Interviewer: The target is the gammaproteobacterial endoribonuclease YbeY: MTENNNSIVLDIQASDDLVFPSSSDLINNAIIIAYEKSEISHDYSIGVTLRLVDHDEGLSINSKFNNKSNATNVLAFIGDIEQEKELGLSPPFLGDIVVCLAVVEKEASALDISVSSHFIHMVVHGFLHLLGYDHFSDEEENKMKLLENKVLAVLDERGELN

The starting minibinder is: MKIEFDDKKSDEKIDELLERLKKLVEELFKKYIEDNGDNDDYAFILEFHAFRFLQRFKNLSKKGDEDIEEILEALEERLIKSFDNFPKNVRH

This is the structural model for those sequences.
């Protein structure tokens, strides 16, 4: 649920066979909280796409974009919000988050945490990349992780991470 | 009282504009091949992004209150400006 002046328009996609491990309400809440906790603010709505992919599609994407031989948990495809605004696109598009369900499931099992909690963490991680956060240095990495943990803590306090 | 909709004319216009966007993608792909040689990885990358732009046009055109041709022109320019950066604009 977004506010009038700071809404995020989330387009959620999956292949026909895949089921999201978290409700759309939880996904929206996680992204809204991440946006509110971030240092980045816009006084207009922004668009985001979240796509859930299977292992084969995740492998294809990661091999073609990153020259890797394996699928990865989450990728963020970064847009250009300023260019989108200049061109009059409404809402201007921040970018795409692509999550590979099979990898998230394996990692959640290895970490002994719920698939839903791990999925939400990956969505938040991808969204922070779309906002411009990165982890090229230790300082950047710590800042990004701290923000991720703050978002997860809020959701946990609300009883939403089970 | 009966109110009739010109749904057929609207659908035909959207289809026409979708074909225009598809042709632009094809032209950009041909240009890339001419400049850089045939590359199966880049063909996948372009098709991935082209699908996303086509979906965006369809979603934005459904709002009903906006000039769909202006929306397409904006998406075309966005695509042209981002074309060279498609392989680089990914984060893990």
């Amino acid at each position: 649920m977004t506010e009038n002046n700071n809404s995020i328009v989330l387009d959620i996609q999956a292949s026909d066979d895949l089921v999201f491990p978290s409700s759309s309400d939880l996904i929206n809440n996680a992204i809204i909280i991440a946006y509110e906790k971030s240092e980045i603010s816009h006084d207009y709505s922004i668009g985001v796409t979240l796509r859930l992919v299977d292992h084969d599609e995740g492998l294809s994407i990661n091999s073609k974009f990153n020259n890797k031989s394996n699928a990865t948990n989450v990728l963020a495809f970064i847009g250009d919000i300023e260019q989108e605004k200049e061109l009059g696109l409404s809402p201007p598009f921040l970018g795409d988050i692509v999550v590979c369900l099979a990898v998230v499931e394996k990692e959640a099992s290895a970490l002994d945490i719920s698939v839903s909690s791990h999925f939400i963490h990956m969505v938040v991680h991808g969204f922070l990349h779309l906002l411009g956060y990165d982890h090229f240095s230790d300082e950047e990495e710590n800042k990004m992780k701290l923000l991720e943990n703050k978002v997860l803590a809020v959701l946990d306090e609300r009883g939403e991470l089970n | 009282m009966k109110i009739e909709f010109d749904d057929k004319k609207s659908d035909e216009k959207i289809d026409e504009l979708l074909e225009r966007l598809k042709k632009l993608v094809e032209e950009l792909f041909k240009k890339y091949i001419e400049d850089n040689g045939d590359n199966d990885d880049y063909a996948f990358i372009l098709e991935f992004h082209a699908f996303r732009f086509l979906q965006r046009f369809k979603n934005l055109s459904k709002k009903g209150d906006e000039d769909i041709e202006e929306i397409l022109e904006a998406l075309e320019e966005r695509l042209i400006k981002s074309f060279d950066n498609f392989p680089k604009n990914v984060r893990h």

How does it sit?

Designer: The binder's second helix lies against target Ile61, Phe65 and Phe77 and forms salt bridges with Glu84 and Asp96. Its third helix covers target Gln83 to Leu89. Its tail pairs backbone to backbone with the target strand at Ala76 and Ile78, ending by target His125, His129 and His135. All structures and binding effects here are computed, and no binder has been made or measured.

Interviewer: How does aspartate 41 to phenylalanine affect the predicted favourability of binding?

Designer: It goes up, and this variant becomes the incumbent. The binder's loop trades a salt bridge with target Lys64 for packing on Leu75. Binder Phe44 also moves from target Lys64 toward Val53 and Glu57, so the gain may reflect resettling as well as the new hydrophobic contact.

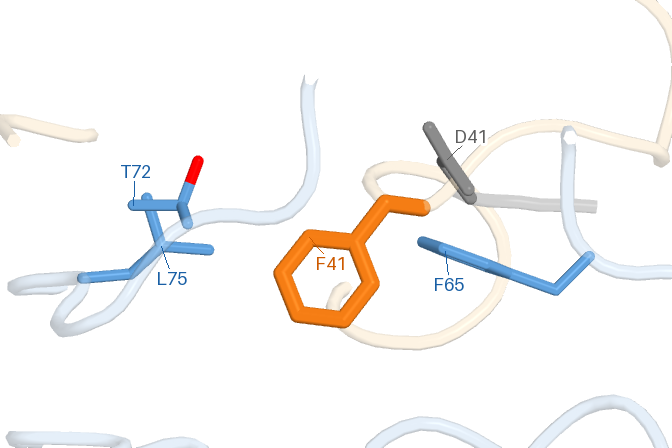
Aspartate 41 to phenylalanine near target Phe65, Thr72 and Leu75, with the old side chain gray, the new one orange and target residues blue. Dashes in these pictures mark polar contacts in a single prediction; the discussion ignores those that don't recur across predictions.

Interviewer: What's the likely effect of arginine 52 to methionine with glutamate 77 to glutamine?

Designer: Likely a loss in binding. In the second helix, Met52 packs on target Arg51, Asp96 and Val98 but cannot keep arginine's salt bridge to Asp96. In the third, Gln77 still touches target Leu87. The pose shifts and binder Arg56 loses its bridge to target Glu84. Neither mutation can be blamed alone.

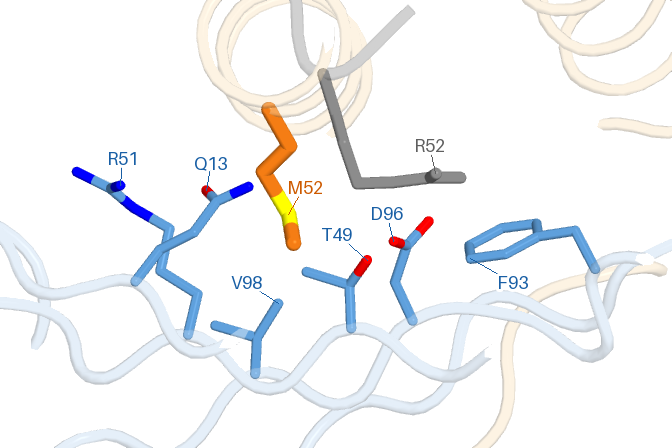
Arginine 52 to methionine near target Arg51, Asp96 and Val98.

Interviewer: Characterise the effect of phenylalanine 44 to isoleucine.

Designer: Neutral: predicted binding is about the same, so Phe44 stays. Its ring rests on target Val53 and Glu57, while isoleucine finds no lasting contact. That packing seems dispensable.

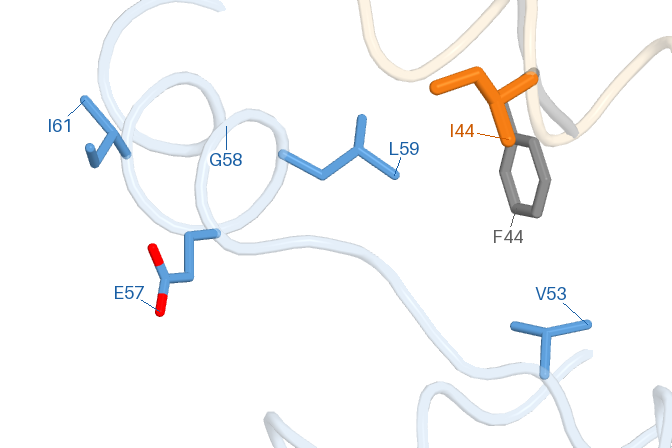
Phenylalanine 44 to isoleucine near target Val53, Glu57 and Ile61.

Interviewer: How does glutamate 77 to methionine affect binding?

Designer: It is essentially unaffected in the prediction, and the incumbent stands. Both side chains lie against target Leu87, which suggests the contact needs no charge.

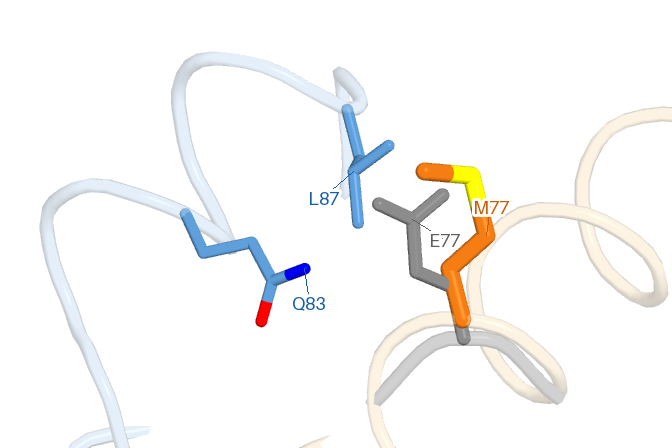
Glutamate 77 to methionine beside target Gln83 and Leu87.

Interviewer: What's the likely effect of asparagine 39 to proline?

Designer: Likely a large loss, with no reliable placement of the binder. Asn39 has no persistent target contact, so contacts don't explain it. Proline may restrict the loop leading into the second helix.

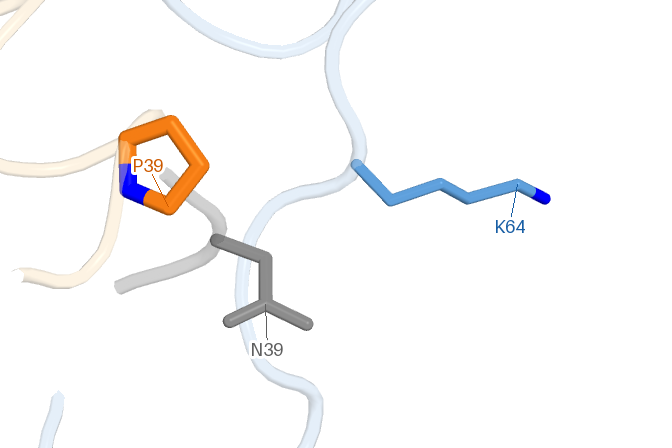
Asparagine 39 to proline near target Lys64, overlaid on the earlier pose.

Interviewer: How would you characterise arginine 78 to leucine?

Designer: Neutral by prediction, so arginine stays. Leucine gives up a hydrogen bond to target Gln83 and a salt bridge to Glu84, yet still packs on both and on Leu87. Binder Lys81 picks up a hydrogen bond to Gln83, perhaps compensating.

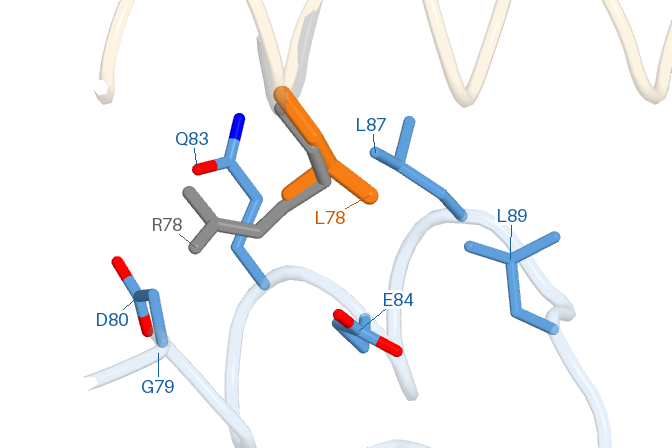
Arginine 78 to leucine near target Gln83, Glu84 and Leu87.

Interviewer: What happens to binding with arginine 56 to lysine and arginine 91 to leucine?

Designer: It is predicted to fall sharply, leaving the pose uncertain. In the incumbent, Arg56 bridges to target Glu84, bonds to the Pro91 backbone and packs on Phe93. The tail's Arg91 lies along target Ile78 and His129 and bridges to Asp134. Lysine has less reach and leucine no charge, so either could be responsible.

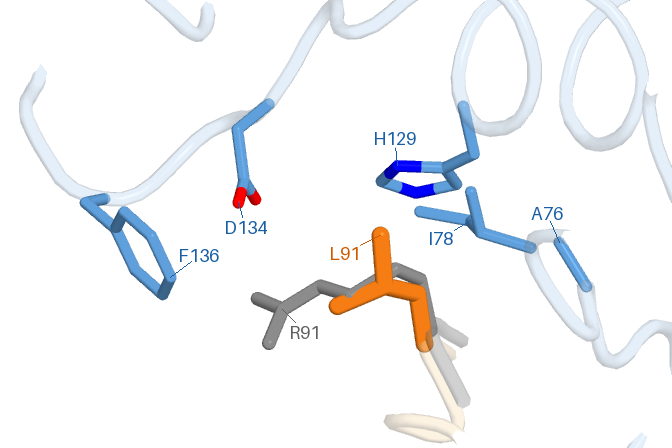
Arginine 91 to leucine near target Ile78, His129 and Asp134.

Interviewer: What's the likely effect of phenylalanine 41 to glutamate with phenylalanine 44 to alanine?

Designer: Likely a gain, and both carry forward. Glu41 leaves target Leu75 and only grazes Lys64 and Asn67, while Ala44 gives up Val53 and Glu57 and just brushes Ser60. Meanwhile binder Phe48 gains packing on target Ile61 and Phe77. Removing the rings may let the helix settle better, though their separate effects are unknown.

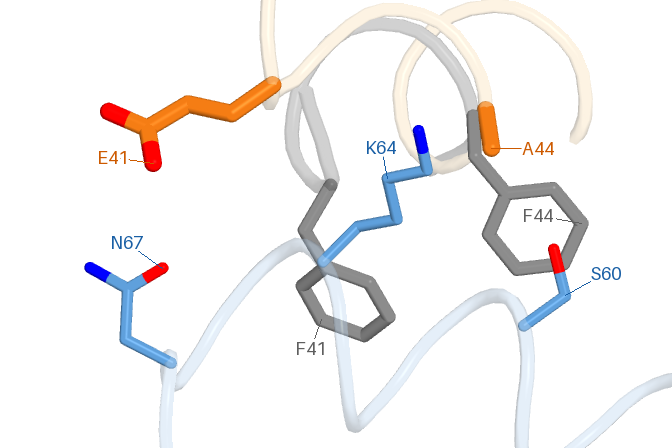
Phenylalanine 41 to glutamate and phenylalanine 44 to alanine near target Ser60, Lys64 and Asn67.

Interviewer: Characterise arginine 52 to glutamate with arginine 78 to lysine.

Designer: Strongly unfavourable in the prediction, with no dependable pose. The incumbent's Arg52 bonds to target Gln13 and bridges to Asp96, an acid that would plausibly repel glutamate. Lys78 keeps its charge but may not reproduce arginine's hold on target Gln83 and Glu84. The pair doesn't separate these explanations.

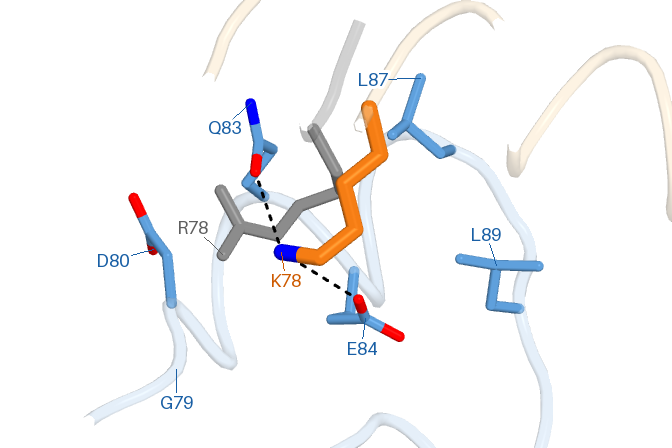
Arginine 78 to lysine near target Asp80, Gln83 and Glu84.

Interviewer: How is binding affected by glutamate 41 to leucine with alanine 74 to leucine?

Designer: Predicted binding goes far down. Leu41 moves from the edge of the interface onto target Ile61 and Phe65, while binder Ile45 loses both and Phe48 loses Ile61. In the third helix, Leu74 touches target Leu87 and Leu89 just as alanine does. Added bulk at either site may unseat existing packing.

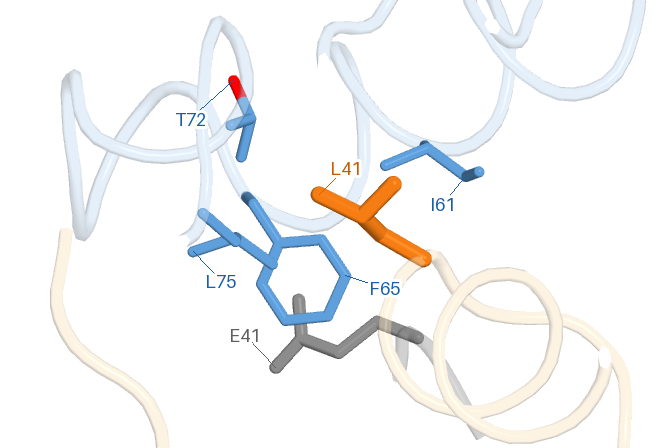
Glutamate 41 to leucine near target Ile61, Phe65 and Leu75.

Interviewer: What's the likely effect of glutamate 77 to tyrosine with arginine 78 to histidine?

Designer: Likely a large loss, and the model cannot place the binder with confidence. The original residues share target Leu87, and Arg78 also holds Gln83 and Glu84. Since the earlier Leu78 variant copes without the salt bridge, I suspect one or both rings fit poorly here.

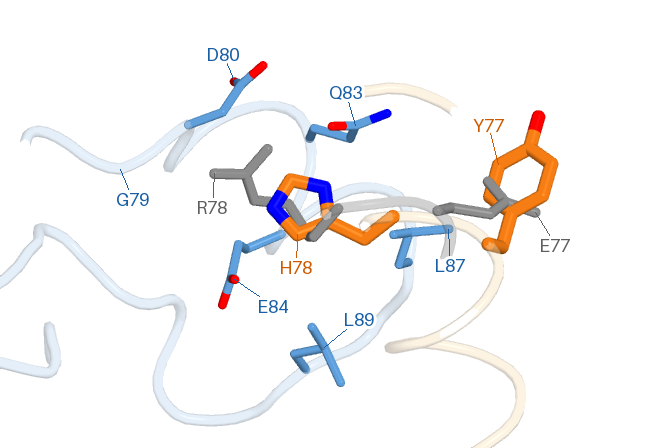
Arginine 78 to histidine and glutamate 77 to tyrosine near target Gln83, Glu84 and Leu87.

Interviewer: Characterise the effect of arginine 52 to leucine.

Designer: Favourable: predicted binding improves, giving a new incumbent. Leucine loses the bond to target Gln13 and the bridge to Asp96, but packs on Phe77 and Asp96. It also removes a positive charge beside target Arg51, on which binder Phe51 now rests. Charge relief alone seems insufficient, as the methionine variant has that too, albeit with another mutation and an earlier background. Leucine's fit against Phe77 may matter.

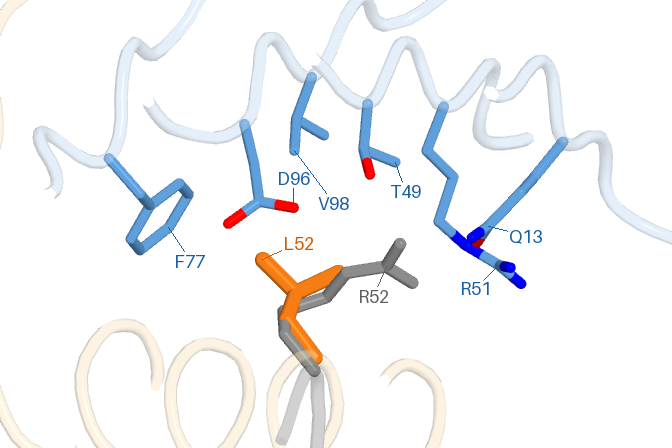
Arginine 52 to leucine near target Arg51, Phe77 and Asp96.

Interviewer: How do glutamine 55 to arginine and asparagine 59 to tyrosine affect binding?

Designer: The prediction hardly moves, and neither is kept. Gln55 has no stable contact, whereas arginine bonds to target Gln13 but brings like charge near Arg51. Tyr59 replaces a hydrogen bond to target Asp11 with packing. Gains and costs along this helix may cancel.

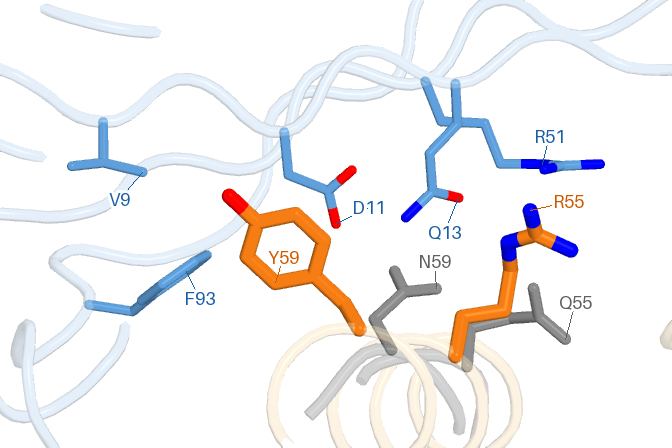
Asparagine 59 to tyrosine and glutamine 55 to arginine near target Asp11, Gln13 and Arg51.

Interviewer: What's the likely effect of phenylalanine 48 to leucine?

Designer: Likely no real change, so Phe48 stays. Leucine keeps target Phe77 and Val98 while losing Arg51, Glu57 and Ile61. Covering that smaller hydrophobic patch may be enough.

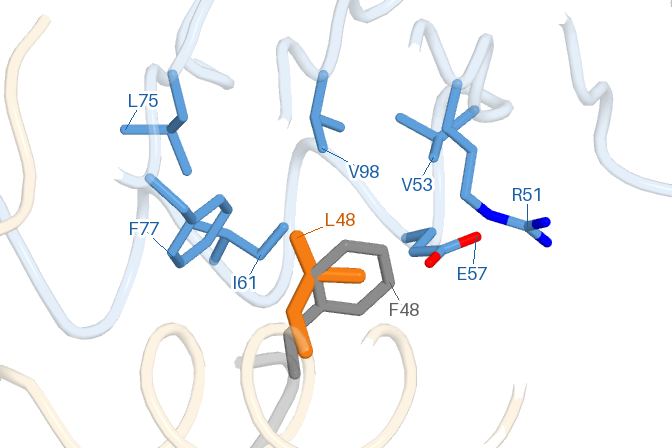
Phenylalanine 48 to leucine near target Ile61, Phe77 and Val98.

Interviewer: How would you characterise phenylalanine 86 to leucine?

Designer: Unfavourable: binding is expected to suffer. This loop phenylalanine has no sustained target contact, and leucine only skims target Phe77. Binder Arg78 loses target Asp80 while Asn89 gains packing on Ile78. That explains little, though the ring may help support the tail.

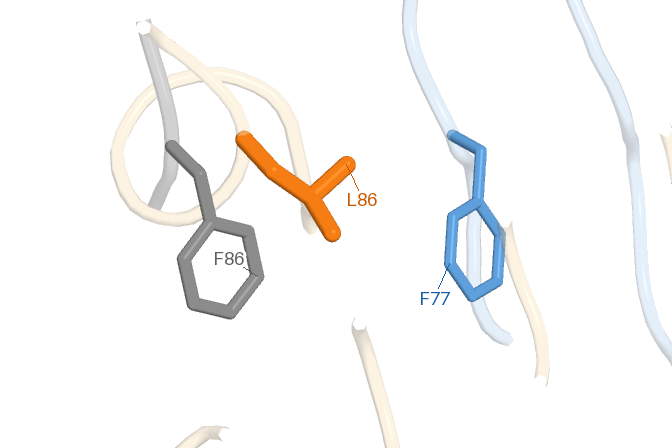
Phenylalanine 86 to leucine near target Phe77.

Interviewer: How is binding affected by histidine 92 to aspartate?

Designer: It is predicted to be about unchanged, so the incumbent stands. Aspartate loses packing on target Phe65 and Leu75, but this terminal residue's backbone still bonds to target His129 and His135, and now His125. The backbone probably matters more than the side chain.

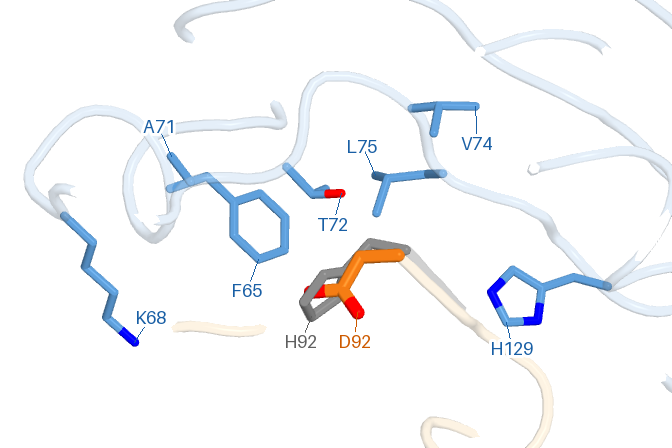
Histidine 92 to aspartate near target Phe65, Leu75 and His129.

Interviewer: Which design comes out best?

Designer: The one carrying aspartate 41 to glutamate, phenylalanine 44 to alanine and arginine 52 to leucine. It is predicted to bind far better than the start, with a confidently modelled interface.

Its sequence is: MKIEFDDKKSDEKIDELLERLKKLVEELFKKYIEDNGDNDEYAAILEFHAFLFLQRFKNLSKKGDEDIEEILEALEERLIKSFDNFPKNVRH

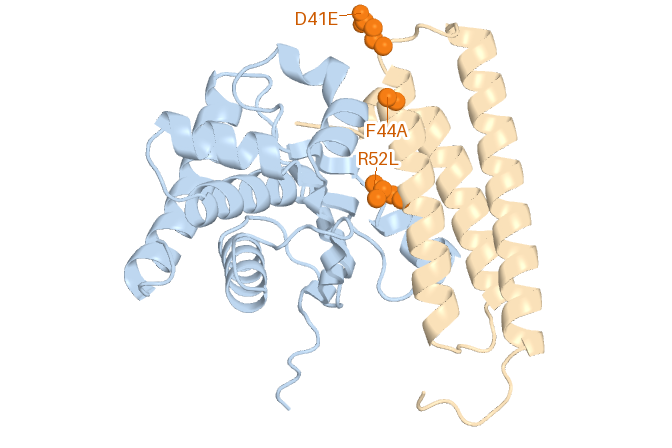
The final complex, with the target pale blue, the binder pale orange and side chains that differ from the start as orange spheres.

Interviewer: What does this target want from a binder?

Designer: The predictions favour hydrophobic side chains over target Ile61, Phe77 and Val98, supplied by binder Ile45, phenylalanine or leucine at 48, and Leu52. Beside them, Glu41 and a small Ala44 do well together. The third helix covers target Gln83 to Leu89 with Ala74, glutamate or methionine at 77, and arginine or leucine at 78.

They also favour keeping Arg56 and Arg91 opposite target Glu84 and Asp134, though these are only changed as a pair, and preserving the tail's backbone bonds to the target strand and histidines.

Avoid proline at binder position 39 and leucine at 86, despite how little those sites touch the target. Be wary of an acid at 52, rings at 77 and 78, and leucines at 41 and 74, remembering that each of those warnings comes from paired mutations.